Student: A phenylalanine on a target loop sits among several of this binder's helical side chains. The target is a short-chain dehydrogenase from Photobacterium damselae, and the binder is a 69-residue miniprotein.

Target: MKLWRIPVLLIALLGTNLSVMAKDNHPIMYKGVYTVGFEVNAFTPCNDTKDYWLYSENDALADIDANLLDQIANGKGDEPYLSVYLEFDGVNEGKSDGDGFDGEYDGVINASKVRLSSKVIPNNCKIHSH

Starting binder: MSEIEKELERIIKENPRNAGLARFLLYLHKKVKEDELFRQMAEALKNGDPEVYARKKARLQKLLKEASQ

The predicted pose of the binder on its target:
Amino acid sequence: MKLWRIPVLLIALLGTNLSVMAKDNHPIMYKGVYTVGFEVNAFTPCNDTKDYWLYSENDALADIDANLLDQIANGKGDEPYLSVYLEFDGVNEGKSDGDGFDGEYDGVINASKVRLSSKVIPNNCKIHSH
Amino acid sequence: MSEIEKELERIIKENPRNAGLARFLLYLHKKVKEDELFRQMAEALKNGDPEVYARKKARLQKLLKEASQ
């Protein structure tokens, strides 16, 4: 009769560990406007009031950046800020704990795959302006 | 490839968080060949120091405008 209680306690500990692991690192789809500039790598989600620092550990933004930077290089840009509408898979890594370039943002998103880029923002995507 | 361009490419590889800014500087260096200014801005990227970076930004913007004649 006593042996059953000891195994149940061990199973409960393993169960709690599995539950915690299931919540992390899953990419979700984001839709919104990506802005590039001198000190800006900003993402503003559609229909939201928050702004995020956007980067890609696996370099998924490289072609997007190259296209925007070619426009800056050929333009008159005193303060070249160029924007593009994106749909991408990414992970919200939370708010930065430092005073770095991402420190003024509501959070940091790590993009893993860009699914769509467009110069035209869809009508159902409201972008806040502050 | 110049020494500052090598440093910017190193930052791109080693600091994904700020790689977009380093790539931005690498592209602009093609228009403005002021290696000391770009070195100072690259050091600010490497150190995660937006205040130093912002101070150098105004100088770079002026040079970029002059180069766009």
């Amino acid at each position: 009769m006593k042996l059953w209680r000891i195994p149940v306690l061990l199973i409960a500990l393993l169960g709690t560990n599995l539950s915690v692991m299931a919540k992390d690192n899953h990419p979700i789809m984001y839709k919104g406007v990506y802005t590039v500039g001198f000190e800006v790598n900003a993402f503003t989600p559609c229909n939201d009031t928050k702004d995020y620092w956007l980067y890609s550990e696996n370099d998924a933004l490289a072609d997007i950046d190259a296209n925007l930077l070619d426009q800056i290089a050929n333009g008159k840009g005193d303060e070249p800020y160029l924007s593009v509408y994106l749909e991408f898979d990414g992970v919200n890594e939370g708010k930065s704990d430092g005073d770095g370039f991402d420190g003024e943002y509501d959070g940091v998103i790590n993009a893993s795959k860009v699914r769509l880029s467009s110069k035209v923002i869809p009508n159902n995507c409201k972008i806040h302006s502050h | 490839m110049s020494e500052i361009e090598k440093e910017l490419e190193r930052i791109i590889k080693e600091n994904p968080r700020n790689a977009g800014l380093a790539r931005f500087l690498l592209y602009l260096h093609k228009k403005v060949k002021e290696d000391e200014l770009f070195r100072q801005m690259a050091e600010a990227l490497k150190n995660g120091d937006p205040e130093v970076y912002a101070r150098k930004k105004a100088r770079l913007q002026k040079l970029l405008k002059e180069a766009s004649q």

Tutor: That is target F38. Every structure and outcome here is a computed prediction, and none comes from an experiment. Each variant is compared with the template, the best binder so far.

Student: Binder Y53 hydrogen-bonds to the backbone of target F38 and touches F38, E39 and F101. What does Y53→F do?

Tutor: It is expected to hurt. The ring still meets target E39 and F101, but the hydrogen bond goes with the hydroxyl, which probably anchors it to the loop.

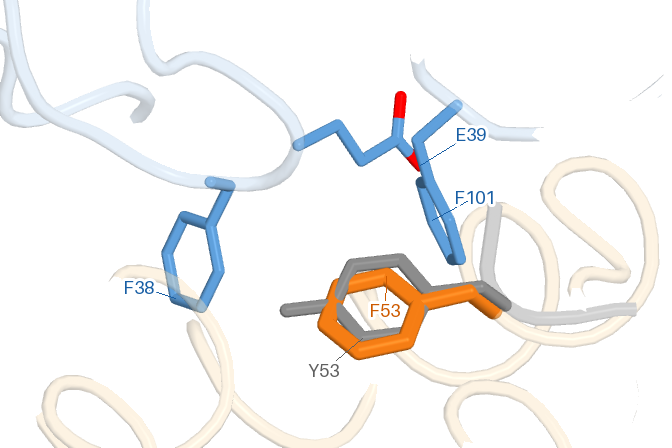
Y53→F by target F38, E39 and F101, with the old side chain gray, the new orange and the target blue. Dashes in these pictures mark polar contacts in a single prediction; the text counts only contacts that most of the models share.

Student: What about L21→S, R23→K and F24→L? On the target, the leucine touches E39, W53 and F101, the arginine pairs with D59 and D65, and the phenylalanine meets G37, F38, L69 and I72.

Tutor: Together they are expected to hurt badly. Binder K23 and L24 keep those partners, while S21 trades its packing for a hydrogen bond to target F38's backbone. Uncovering the aromatic rings may be costly, though no mutation is isolated.

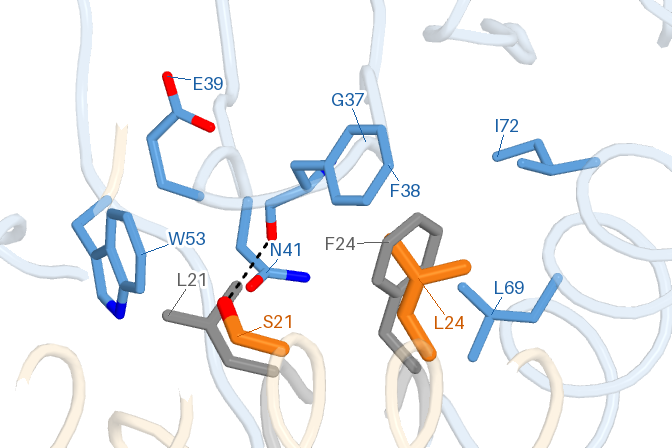
F24→L and L21→S near target F38, W53 and L69.

Student: And F24→Y, P50→K and Q61→I? Binder P50 rests on target G100 and F101, while Q61 touches target F38 and bonds to D78's backbone.

Tutor: These are expected to help greatly, and all enter the template. Y24 bonds to target P80's backbone, K50 adds a backbone bond to target D99 and a salt bridge to E104, and I61 lies against target F38, D78 and E79. The new polar links plausibly contribute, but the credit is shared.

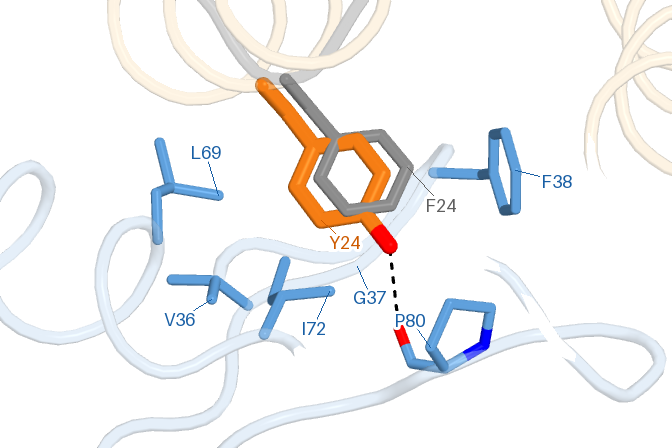
F24→Y near target F38, L69, I72 and P80.

Student: Binder N47 has no lasting target contact. Does N47→T matter?

Tutor: It is expected to hurt. Threonine makes no lasting contact either. Elsewhere, binder Y27 and K57 lose polar links to target L69 and E79, but the contacts don't show why.

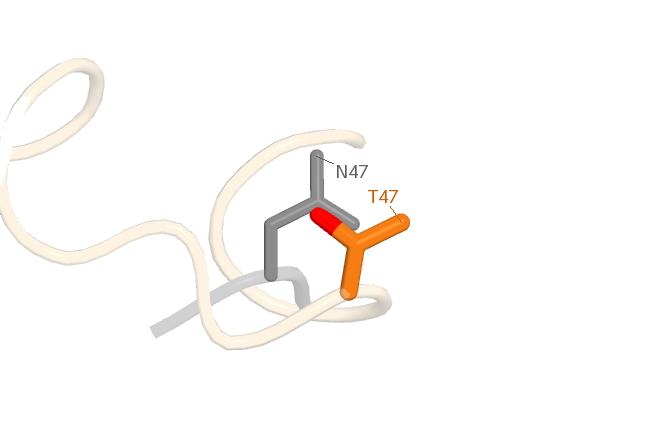
N47→T, with no target residue close enough to draw.

Student: What of Y24→W, L28→V and S68→D? Binder Y24 and L28 both contact target F38, and S68 grazes target K76.

Tutor: The set is expected to hurt severely, and no reliable complex emerges. Tryptophan may be too bulky here, but that is conjecture.

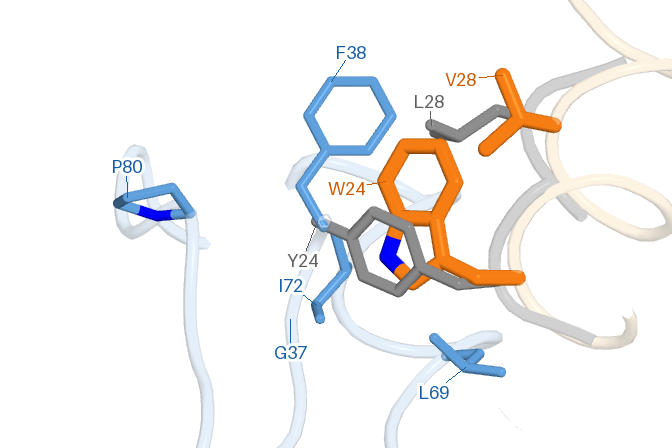
Y24→W and L28→V near target F38, L69 and I72.

Student: Binder L64 only brushes target F38. How does L64→M fare?

Tutor: It is expected to help, and joins the template. M64 itself has no consistent target contact, but binder M41 now meets target F38, suggesting an indirect packing adjustment.

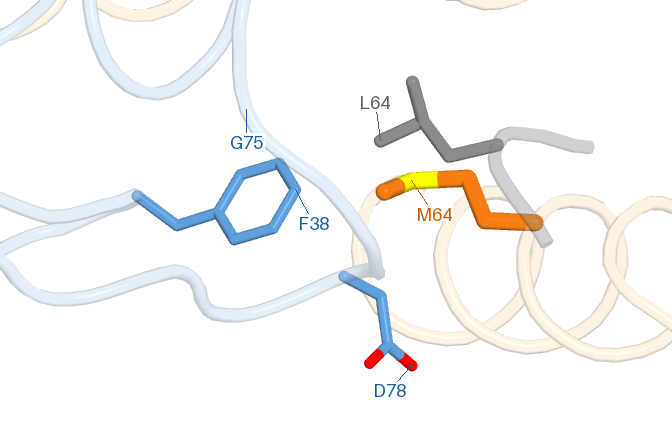
L64→M near target F38, G75 and D78.

Student: And N18→R with R23→L? Binder N18 skims target W53 and F101, while R23 forms salt bridges with target D59 and D65.

Tutor: The pair is expected to hurt. R18 pairs with target D99 and D102 and touches F101, but L23 retains only target L69. The new salt bridges apparently don't make up for those lost.

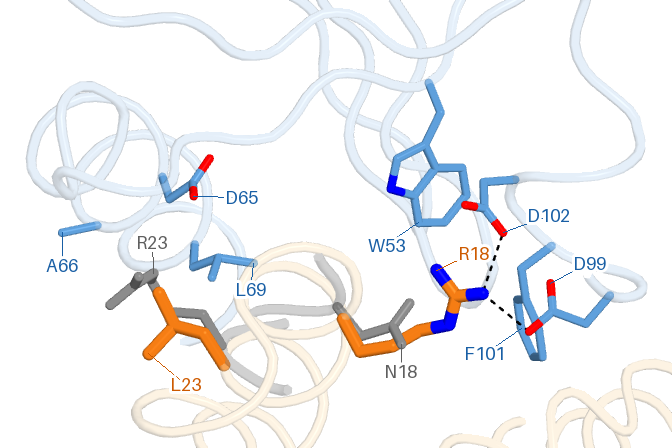
R23→L and N18→R near target D65, L69, D99 and D102.

Student: What about E34→D, K50→V and S68→A? Of these, only binder K50 steadily engages the target, at D99, G100, F101 and E104.

Tutor: This variant is expected to hurt. V50 keeps the packing but loses the hydrogen bonds and salt bridge, the likeliest cost. Binder D34 makes no steady contact, and A68 just grazes target G75.

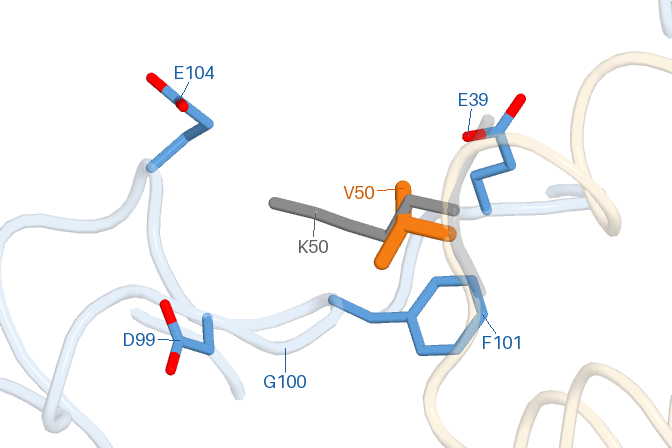
K50→V near target D99, G100, F101 and E104.

Student: Binder R17 pairs with target E93 and D102 and lies against Y55 and V108, while binder G20 skims target N41 and D65. What do R17→N and G20→K do?

Tutor: They are expected to hurt a great deal, leaving the binder's placement uncertain. Asparagine lacks arginine's reach and charge, and lysine may crowd a spot where glycine fits.

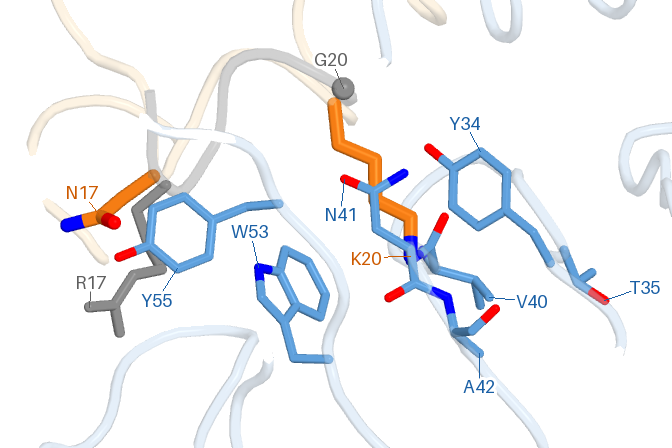
R17→N and G20→K overlaid on the template's pose, near target N41, W53 and Y55.

Student: And R23→V, Y24→R and I61→K? Binder R23 holds target D59 and D65, Y24 sits among target F38, L69, I72 and P80, and I61 touches target F38.

Tutor: The combination is expected to hurt sharply. V23 and R24 hardly reach the target, though K61 still touches its F38. Removing charge beside acids while adding it among nonpolar residues probably mismatches both patches.

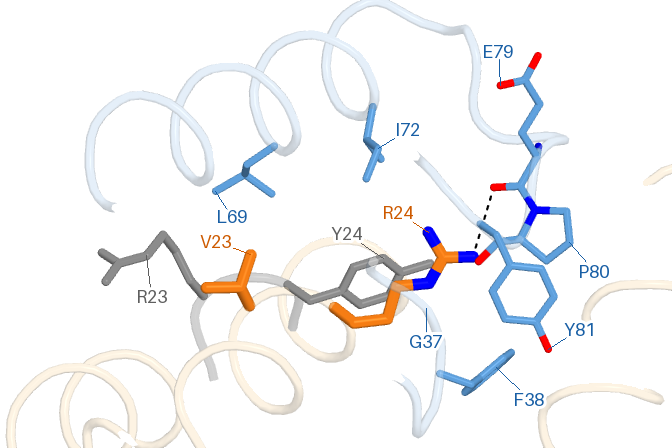
Y24→R and R23→V near target G37, F38 and L69.

Student: How about L21→S, Y24→L and Y27→R? Binder L21 covers target W53 and F101, Y24 bonds to target P80, and Y27 lies along target A66, L69 and D70.

Tutor: These are expected to hurt. S21 hydrogen-bonds to target F38 and N41, L24 keeps much of the packing but loses target P80, and R27 pairs with target D70. The polar gains seem not to repay the lost nonpolar contact.

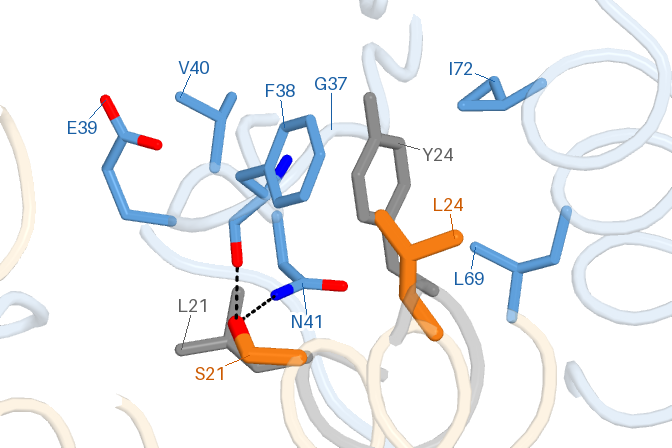
Y24→L and L21→S near target F38, N41, L69 and I72.

Student: Binder L25 brushes target F38, and I61 rests against it. What follows from L25→K with I61→V?

Tutor: They are expected to hurt heavily, with no dependable binding arrangement. Lysine may bring an unpaired charge into the packing around that ring, though valine could contribute too.

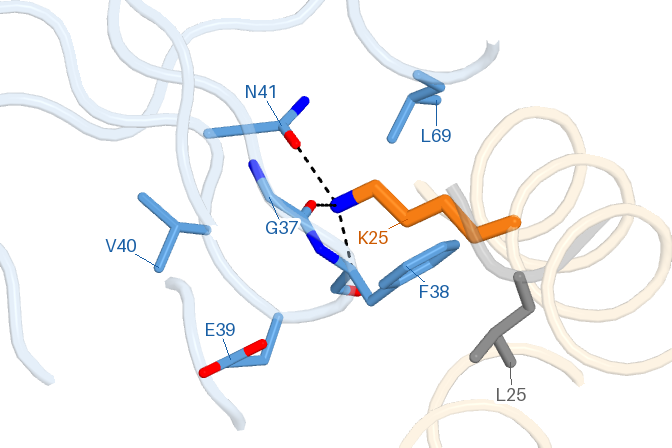
L25→K near target F38, E39 and V40.

Student: And Y24→L with K31→I? Binder Y24 bonds to target P80 and packs around F38, while K31 touches target I72.

Tutor: This pair is expected to help, so both enter the template. L24 contacts target G37, F38 and L69, and I31 grazes target I72. Binder L28 gains target I72, and M64 gains target F38. Closer packing by neighbors may explain it, and the tyrosine's hydrogen bond appears dispensable here.

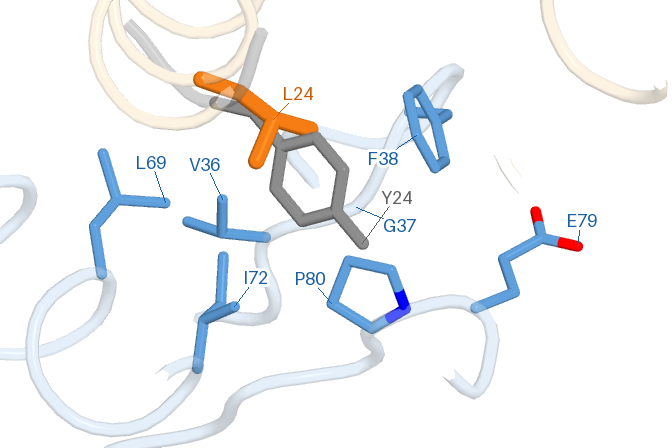
Y24→L near target G37, F38, L69 and P80.

Student: What about Y27→R and Y53→F? These binder tyrosines bond to the backbones of target L69 and F38, respectively.

Tutor: Expect them to hurt considerably. Both bonds vanish, and R27 touches only target L69, losing D70 and I72. Y53→F alone costs less on an earlier template, so both mutations probably contribute.

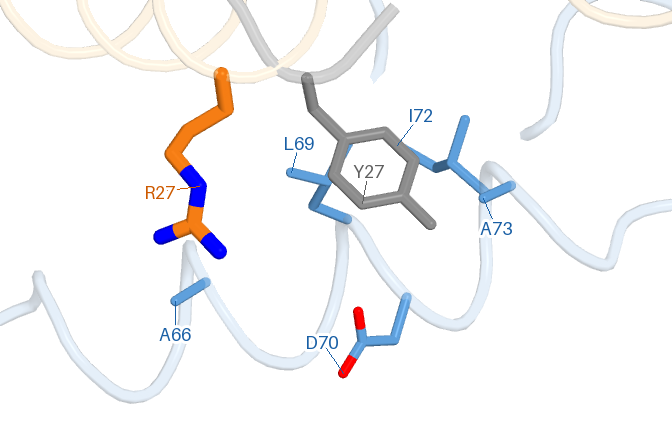
Y27→R near target L69, D70 and I72.

Student: And R17→P, L21→Y and L25→V? Binder R17 pairs with target E93 and D102, L21 meets target E39, W53 and F101, and L25 skims target F38.

Tutor: The trio is expected to hurt greatly, and the binder finds no convincing position. Proline cannot form the salt bridges, and tyrosine may overfill leucine's space.

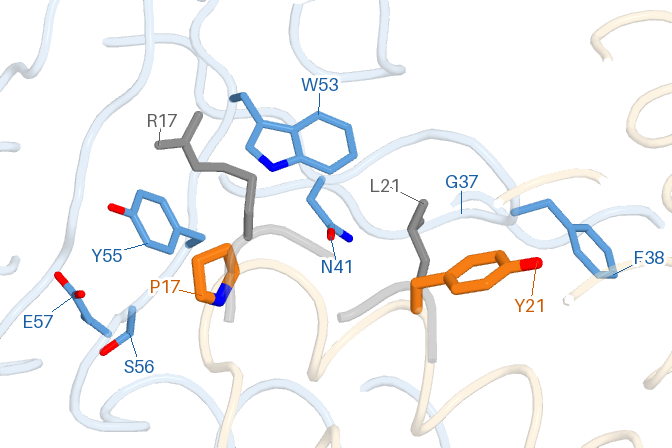
R17→P and L21→Y overlaid on the template's pose, near target N41, W53 and Y55.

Student: Binder M41 lies against target F38. What does M41→E do?

Tutor: By itself it is expected to hurt severely, leaving no trustworthy model of the complex. A carboxylate is probably costly to bury beside that ring, and might also disturb the binder's fold.

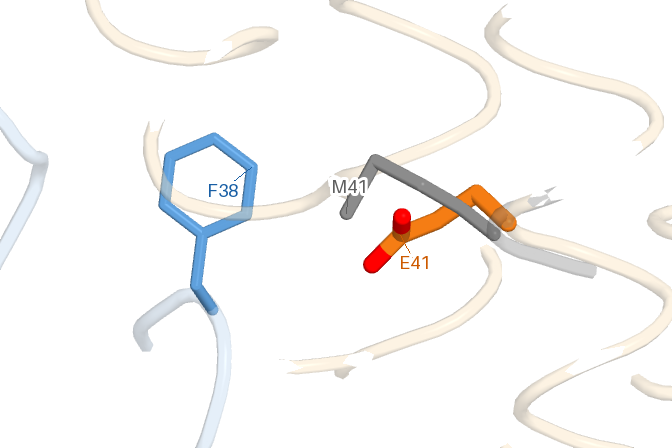
M41→E overlaid on the template's pose, near target F38.

Student: Which design comes out best overall?

Tutor: The one carrying F24→L, K31→I, P50→K, Q61→I and L64→M, predicted to bind far better than the start, with a confidently modelled interface.

Final binder: MSEIEKELERIIKENPRNAGLARLLLYLHKIVKEDELFRQMAEALKNGDKEVYARKKARLIKLMKEASQ

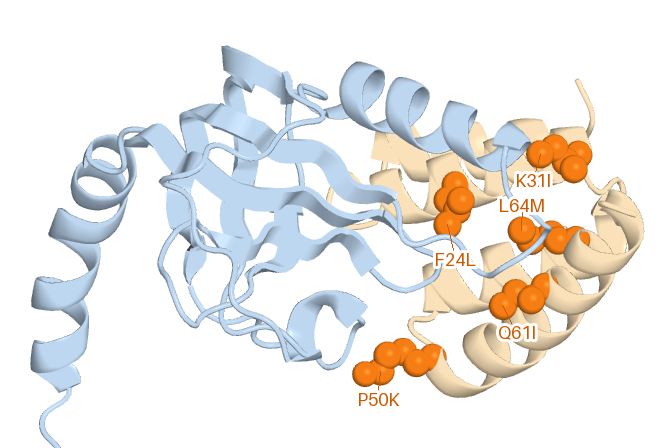
The final complex, with the target pale blue, the binder pale orange and side chains changed from the start as orange spheres.

Student: So what does this target want from a binder?

Tutor: The predictions favor a nonpolar collar around target F38, built from binder L24, L28, M41, L60, I61 and M64, with binder L21 covering target W53 and F101. Position 24 accommodates leucine or tyrosine, while tyrosines at 27 and 53 combine packing with hydrogen bonds to the target backbone. Around that center, they favor long positive side chains facing acids: binder R17 for target E93 and D102, R23 for target D59 and D65, and K50 for target E104.

They disfavor removing the hydroxyl at binder position 53 or putting glutamate at 41. Less certainly, since those mutations come in groups, they disfavor positive charge at 24, 25 or 27, tryptophan at 24, serine at 21, and giving up the surrounding salt bridges.